The target is the transcriptional regulator SlyA from Alphaproteobacteria.

Target sequence: MDGQVLKTPGHLVSLAARAFARLNEACLGPLGFGVGHLPVLVALENGVASTQRDLARFAKVEQPPMAQMLARMERDGLITRTRDPLDGRSSRIVLTPAARERLPQASASLFEGNREAMAGFSEEEQRKLVELLSRLIDNLDRLSCAEPDAGVTDIDIDIDE

Starting binder, an 82-residue minibinder: SVAEAFAAQLQILAQIMSNSPEGQRIYQEAEQMFERILKRAEAREERAESEEERERIERRAQRQLRRLFRRALRAYFRHSSQ

This is the structural model for those sequences.
């Protein structure tokens, strides 16, 4: 029960991950968002999904908790529902102007919070930390990879026009 | 700047996609491609001879970043629809 057990890399990474999760919630709270809202907000902004079913699939959330989340977001003025013109039995979910305005602020707030978490680190220390964590992640991926991923070629774009 | 837009967008993707090994792989692919866009924009800005040319380079890089961001989200959705 030595305090040194708490300083293993695996344990420290776990502690840091939980602390970042708390920080991210604190960064988004003033904007009226939770971290769990981000998949919904981003999918709607980018036209990736627009119905409750598709949003639940995108966010990896079951239908009942997604319905509950969407109802709260609607009460809070983040989304509205409109009738689907192609199918009157379904509704499209649309971001309000307020949510559209706040979404860039969300990314800025998360980015600034991560910068503040590194306060007191030199630039060299930050680069080294990133390097070491990246090597750890690579090792962990090798240990857990059961089959090769062929990559996600459908996100490849022409960098030139 | 393009670098700041890059970092902020990657932070958002990481928050969305960190839930699964497949989401993490899509994030890694997006990160690599964002890095290429950033490197190319920086190289072109070094050779730029006017502020107008620098602004064009930045606008082009930002369009490429937005396009890549959306494609990463669509790839993530396709893997979520299993």
């Amino acid at each position: 029960m030595d305090g040194q057990v708490l300083k293993t890399p695996g344990h420290l990474v776990s502690l840091a991950a939980r602390a970042f999760a708390r920080l991210n919630e604190a960064c988004l709270g003033p904007l009226g968002f939770g971290v769990g809202h981000l998949p919904v907000l981003v999918a709607l902004e980018n036209g990736v999904a627009s119905t409750q079913r598709d949003l639940a699939r995108f966010a990896k959330v079951e239908q009942p908790p997604m319905a509950q989340m969407l109802a709260r977001m609607e009460r809070d003025g983040l989304i509205t529902r409109t009738r689907d013109p192609l199918d009157g039995r379904s509704s499209r979910i649309v971001l309000t102007p307020a949510a559209r305005e706040r979404l860039p602020q969300a990314s800025a707030s998360l980015f600034e919070g991560n910068r503040e978490a590194m306060a007191g680190f030199s630039e060299e220390e930050q680069r080294k930390l990133v390097e070491l964590l990246s090597r750890l992640i690579d090792n962990l991926d090798r240990l857990s990879c059961a089959e090769p991923d062929a990559g996600v070629t459908d996100i490849d774009i022409d960098i030139d026009e | 700047s393009v670098a700041e837009a890059f970092a902020a967008q990657l932070q958002i993707l990481a928050q969305i996609m960190s839930n699964s090994p497949e989401g993490q792989r899509i994030y890694q692919e997006a990160e690599q491609m964002f890095e290429r866009i950033l490197k190319r924009a920086e190289a072109r800005e070094e050779r730029a001879e006017s502020e107008e040319e620098r602004e064009r380079i930045e606008r082009r890089a930002q369009r490429q970043l937005r396009r890549l961001f959306r494609r990463a989200l669509r790839a993530y959705f396709r893997h979520s629809s299993q």

Every structure here, and every effect of a mutation, is a computed prediction rather than a measurement.

Round 1 mutates the binder's Arg36 to Gln, Arg67 to Met and Tyr76 to Leu. This variant is predicted to bind far worse than the starting design, which remains the incumbent. Tyr76, on the binder's third helix, had rested against the target's Phe58 and Lys60, while the arginines lay along the target's acidic tail. The variant cannot be placed reliably, so its contacts cannot show which loss matters.

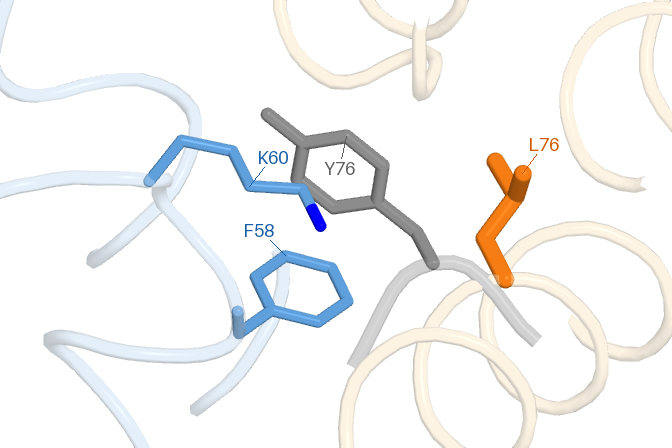
Tyr76 to Leu beside Phe58 and Lys60, with the old side chain gray, the new one orange and target residues blue. These views use one predicted model apiece and draw its polar contacts as dashes; only those that persist from model to model count as bonds in the text.

Round 2 mutates Gln24 to Arg and His79 to Val. In silico, the pair should raise affinity. Neither original residue held a consistent contact. Now Arg24, on the second helix, lies against the target's Ile137 and forms a salt bridge with its Asp141, while Val79 meets Val152 in the tail. Either could explain the gain, and both are carried into the new incumbent.

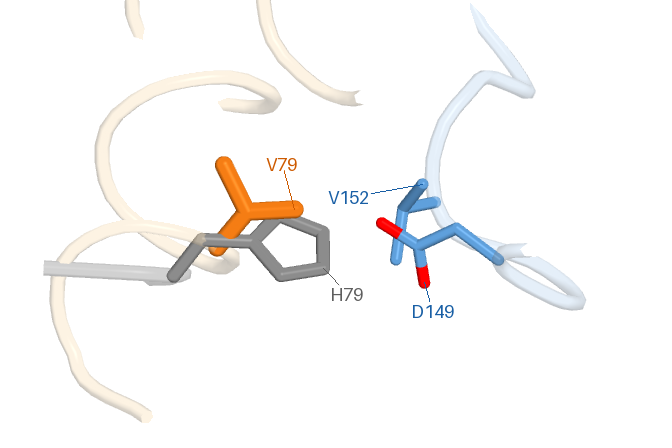
His79 to Val, with the target's Asp149 and Val152.

Round 3 mutates Gln9 to Arg and Arg71 to Gln. The combination is computed to be neutral for binding, and is not kept. Arg9, on the first helix, gains a salt bridge to the target's Glu45. Gln71 retains the hydrogen bond to the backbone of the target's Asp156 but leaves Ile157. New polar contacts with the tail may be offset by lost packing against the target's Leu38 and Phe58.

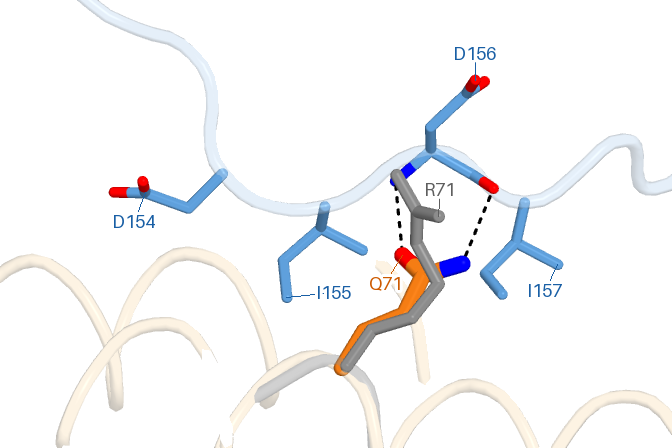
Arg71 to Gln, with target residues Asp154 through Ile157.

Round 4 mutates Glu29 to Ala, Arg60 to Ala and Phe77 to Ile. Compared with the incumbent, these are predicted to reduce affinity and are dropped. Phe77 spanned the target's Val48, Asp54, Arg57 and Phe58, whereas the smaller isoleucine reaches only Val48 and Phe58. Ala60 loses a hydrogen bond to the tail's backbone, and Ala29 still meets the target's Ile155. The missing ring is a plausible cause, though it is not tested alone.

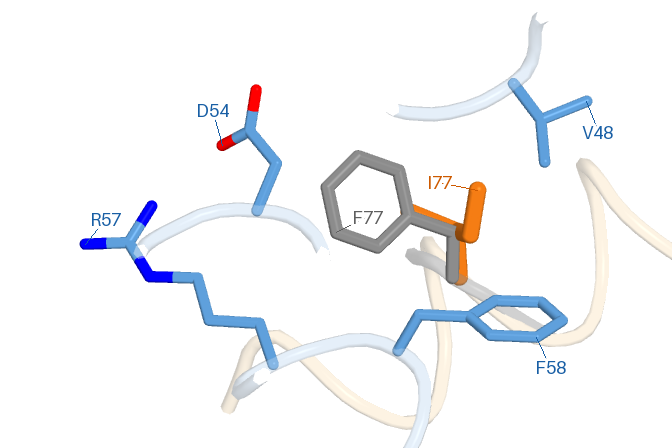
Phe77 to Ile, with the target's Val48, Asp54, Arg57 and Phe58.

Round 5 mutates Arg25 to Lys and Ala72 to Val. Carrying both, the design is expected to bind much like the incumbent, which stays. Arg25 only grazed the target's Asp149, and lysine grazes Val152 instead. Position 72 brushes the target's Ile155 either way, so these conservative swaps seem to have little at stake.

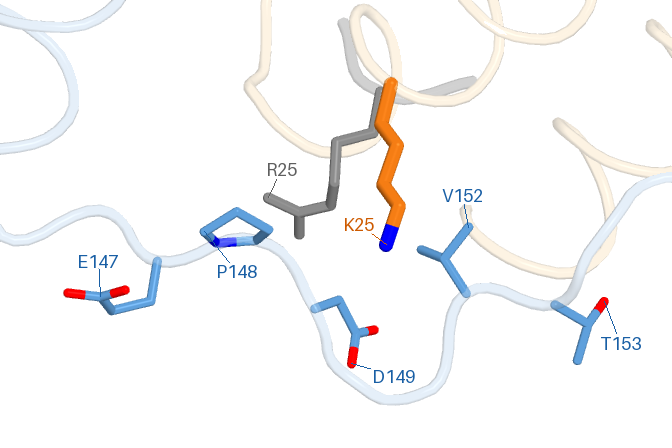
Arg25 to Lys, near the target's Asp149, Val152 and Thr153.

Round 6 mutates Gln64 to Lys, Ala72 to Asp and Tyr76 to Phe. The modelled interface binds worse, and the incumbent stands. Lys64 loses glutamine's hydrogen bond to the backbone of the target's Ile159. Phe76 keeps the target's Phe58 but lets go of Lys60. Asp72 makes no lasting contact and adds negative charge near an acidic tail. Any of the three could contribute.

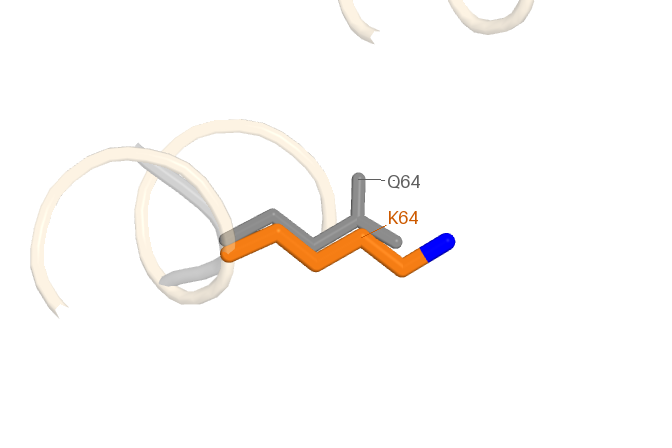
Gln64 to Lys, with the old binder laid onto the new pose and no target residue close enough to draw.

Round 7 mutates Glu29 to Lys, Arg67 to Ser and Ser81 to Arg. In silico, these should not alter affinity, and none is kept. Position 29 trades the target's Ile155 for Ile157, Ser67 gives up a faint touch on the tail, and Arg81 only skims the target's Asp149. Extra positive charge might seem to suit this acidic stretch, but no new salt bridge forms.

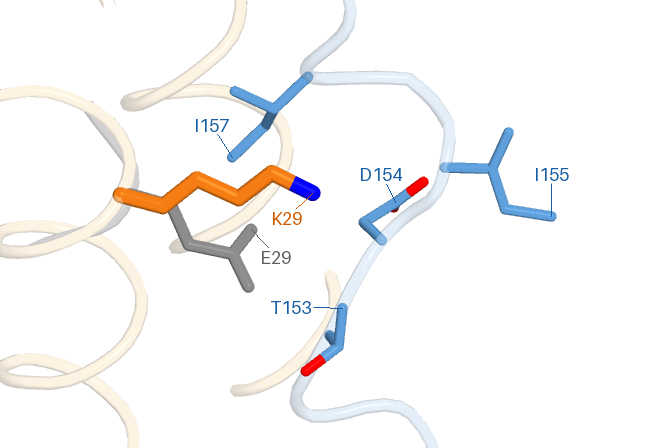
Glu29 to Lys, with the target's Thr153, Asp154, Ile155 and Ile157.

Round 8 mutates Arg40 to Gln and Arg60 to Glu. The pair is predicted to be neutral for binding, leaving the incumbent in place. The binder settles differently and loses both Arg40's salt bridge to the target's Asp160 and Arg60's hydrogen bond to the backbone of Glu161. These links to the tail's tip appear dispensable, which also makes Ala60 a less likely cause in round 4.

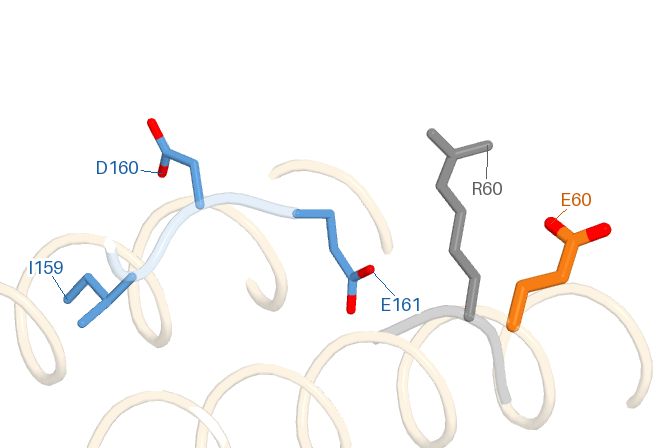
Arg60 to Glu, with the target's Ile159, Asp160 and Glu161.

Round 9 mutates Leu68 to Gly and Leu73 to His. Against the incumbent, these are predicted to reduce affinity sharply and are discarded. Leu68 had covered the target's Ile157, and Leu73 sat among its Val42, Asn46 and Val48. No trustworthy binding arrangement emerges. Glycine may destabilize the third helix, and polar histidine may suit that largely hydrophobic patch poorly.

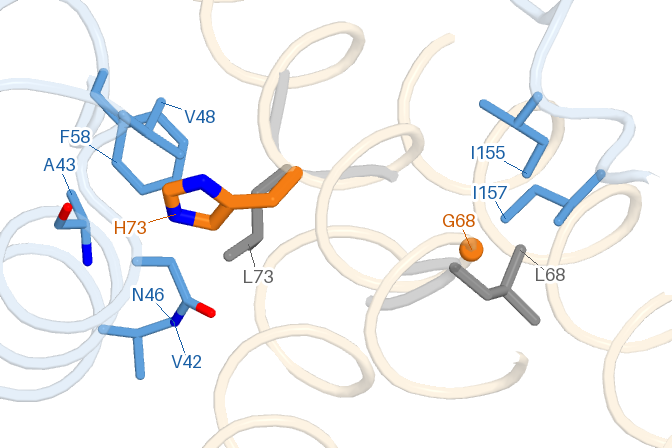
Leu73 to His and Leu68 to Gly, laid onto the earlier design's pose near the target's Val42, Asn46, Val48 and Ile157.

Round 10 mutates Gln9 to Arg, Gln15 to Met and Ser80 to Val. With these, the design is expected to be a stronger binder, and it becomes the incumbent. Met15 gives up a hydrogen bond to the target's Asn24 and contact with Val35, and nestles between Leu38 and Leu110. Val80 reaches the target's Lys60 as well as Phe58, and Arg9 again pairs with Glu45. That bridge came with no net gain in round 3, so better hydrophobic packing is a reasonable explanation, though no mutation is isolated.

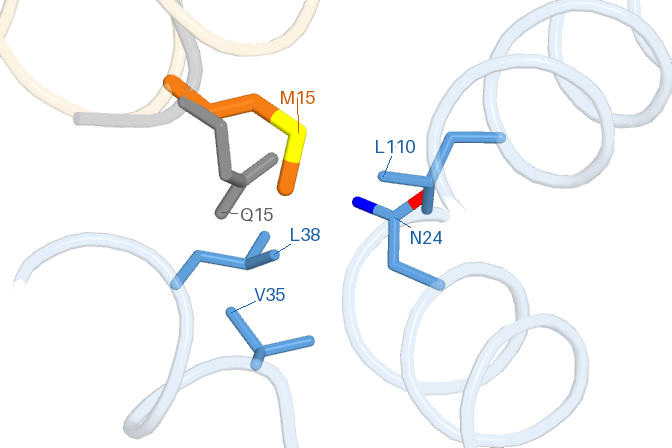
Gln15 to Met, with the target's Asn24, Val35, Leu38 and Leu110.

Round 11 mutates Glu29 to Gln and Leu73 to Ala. The computed interface binds no differently, so the incumbent holds. Gln29 keeps the target's Thr153 and Ile155. Ala73 loses the target's Val42 but still meets Asn46, Val48 and Phe58. Leucine's bulk therefore seems optional, suggesting that round 9 reflects the histidine itself, the glycine, or both.

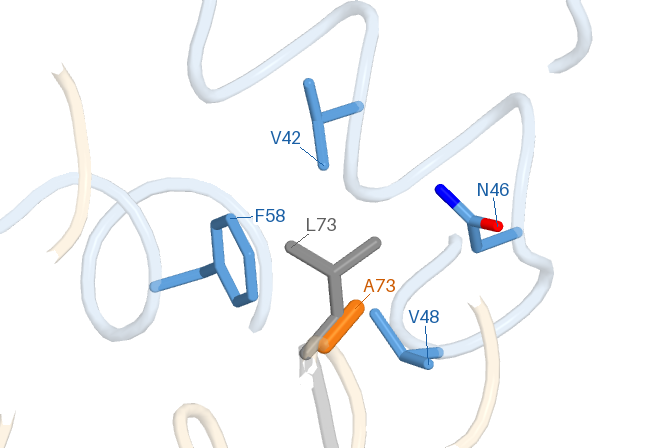
Leu73 to Ala, with the target's Val42, Asn46, Val48 and Phe58.

Round 12 mutates Glu22 to Gln and Ala75 to Gln. In silico, affinity should stay about level, and neither is kept. Gln22 removes a negative charge close to the target's Asp149, but neither glutamine finds a stable partner. The binder also repositions, losing contacts with the tail's Ile157, Ile159 and Asp160, which may mask any benefit.

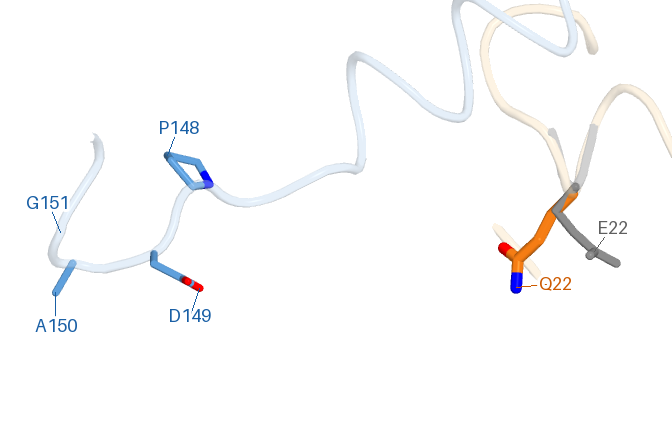
Glu22 to Gln, with target residues Pro148 through Gly151.

Round 13 mutates Gln11 to Ala and Ile12 to Tyr. Together they are predicted to be highly unfavorable for binding and are dropped. Ala11 loses the hydrogen bond to the backbone of the target's Leu110. Ile12 sat against the target's Ser107 and Leu110, while tyrosine also reaches Leu38, Val42, Leu103 and Ala106 and adds backbone hydrogen bonds. These extra contacts do not explain the decline. The lost Gln11 bond or crowding by the ring might.

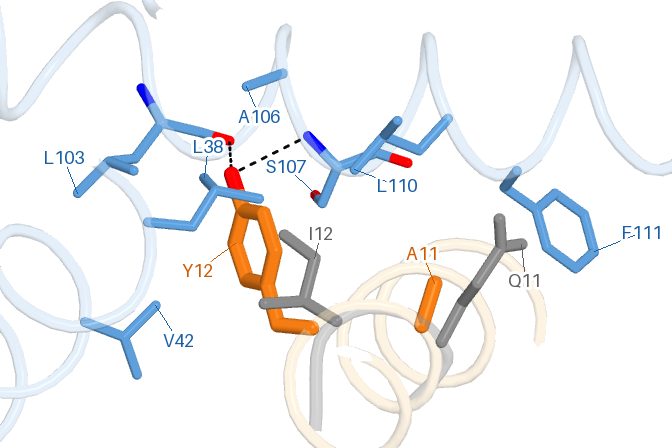
Ile12 to Tyr and Gln11 to Ala, with the target's Leu38, Val42, Leu103, Ser107 and Leu110.

Round 14 mutates Arg25 to Gln and Arg60 to Leu. Relative to the incumbent, which stays, these are predicted to preserve affinity. Gln25 loses only glancing contact with the tail. Leu60 still leans on the target's Glu161 but cannot make arginine's hydrogen bonds, again suggesting that those contribute little.

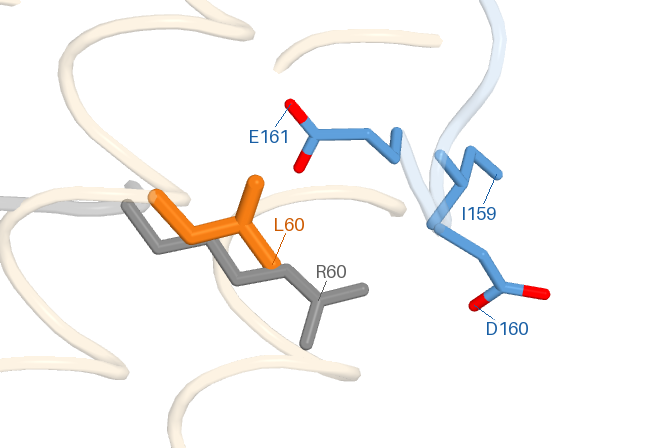
Arg60 to Leu, with the target's Ile159, Asp160 and Glu161.

Round 15 mutates Ile12 to Met, Arg71 to Gln and Ala75 to Gln. Carrying these, the design is expected to match the incumbent and does not replace it. Met12 leaves the target's Leu110 but reaches Leu38, Val42 and Ala106, so a flexible hydrophobic chain appears acceptable here. Gln71 keeps its bond to the target's Asp156 while losing Ile155 and Ile157, and Gln75 gains a hydrogen bond to the backbone of Val152.

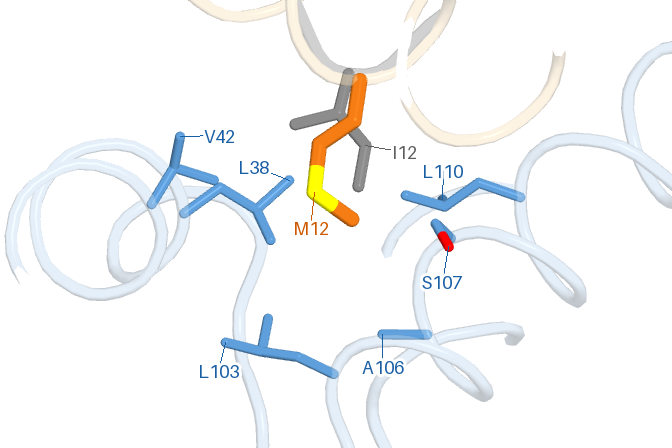
Ile12 to Met, with the target's Leu38, Val42, Ala106, Ser107 and Leu110.

The best design is the round 10 incumbent, carrying Arg9, Met15, Arg24, Val79 and Val80. It has a confidently modelled interface and is predicted to bind far better than the start.

Final sequence: SVAEAFAARLQILAMIMSNSPEGRRIYQEAEQMFERILKRAEAREERAESEEERERIERRAQRQLRRLFRRALRAYFRVVSQ

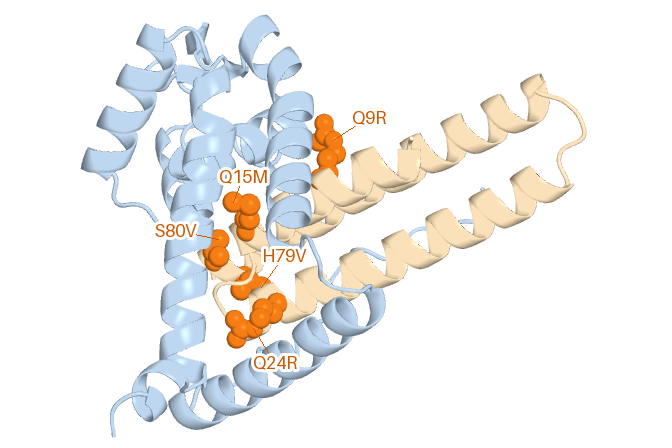
The final complex, with the target pale blue, the binder pale orange and side chains that differ from the start as orange spheres.

For SlyA, the predictions favor hydrophobic coverage of its helices. On the binder's first helix, that means Ile or Met at 12, Met15 against the target's Leu38 and Leu110, and Ile16 against Pro39, Val42 and Phe58. On the third, it means Leu or Ala at 73, with Tyr76, Phe77 and Val80 gathered around the target's Phe58. Arg9 and Arg24, facing the target's Glu45 and Asp141, belong to the improved combinations, as does Val79.

The predictions also favor keeping the binder's Gln11 and Gln64 for their hydrogen bonds to the target's backbone, and Leu68 against its Ile157. Charged binder positions along the tail, including 25, 29, 40, 60 and 71, tolerate substitution without a predicted gain. Best avoided are Tyr at 12, Gly at 68, Asp at 72, His at 73 and smaller side chains at 76 or 77, although each was tried only alongside other mutations.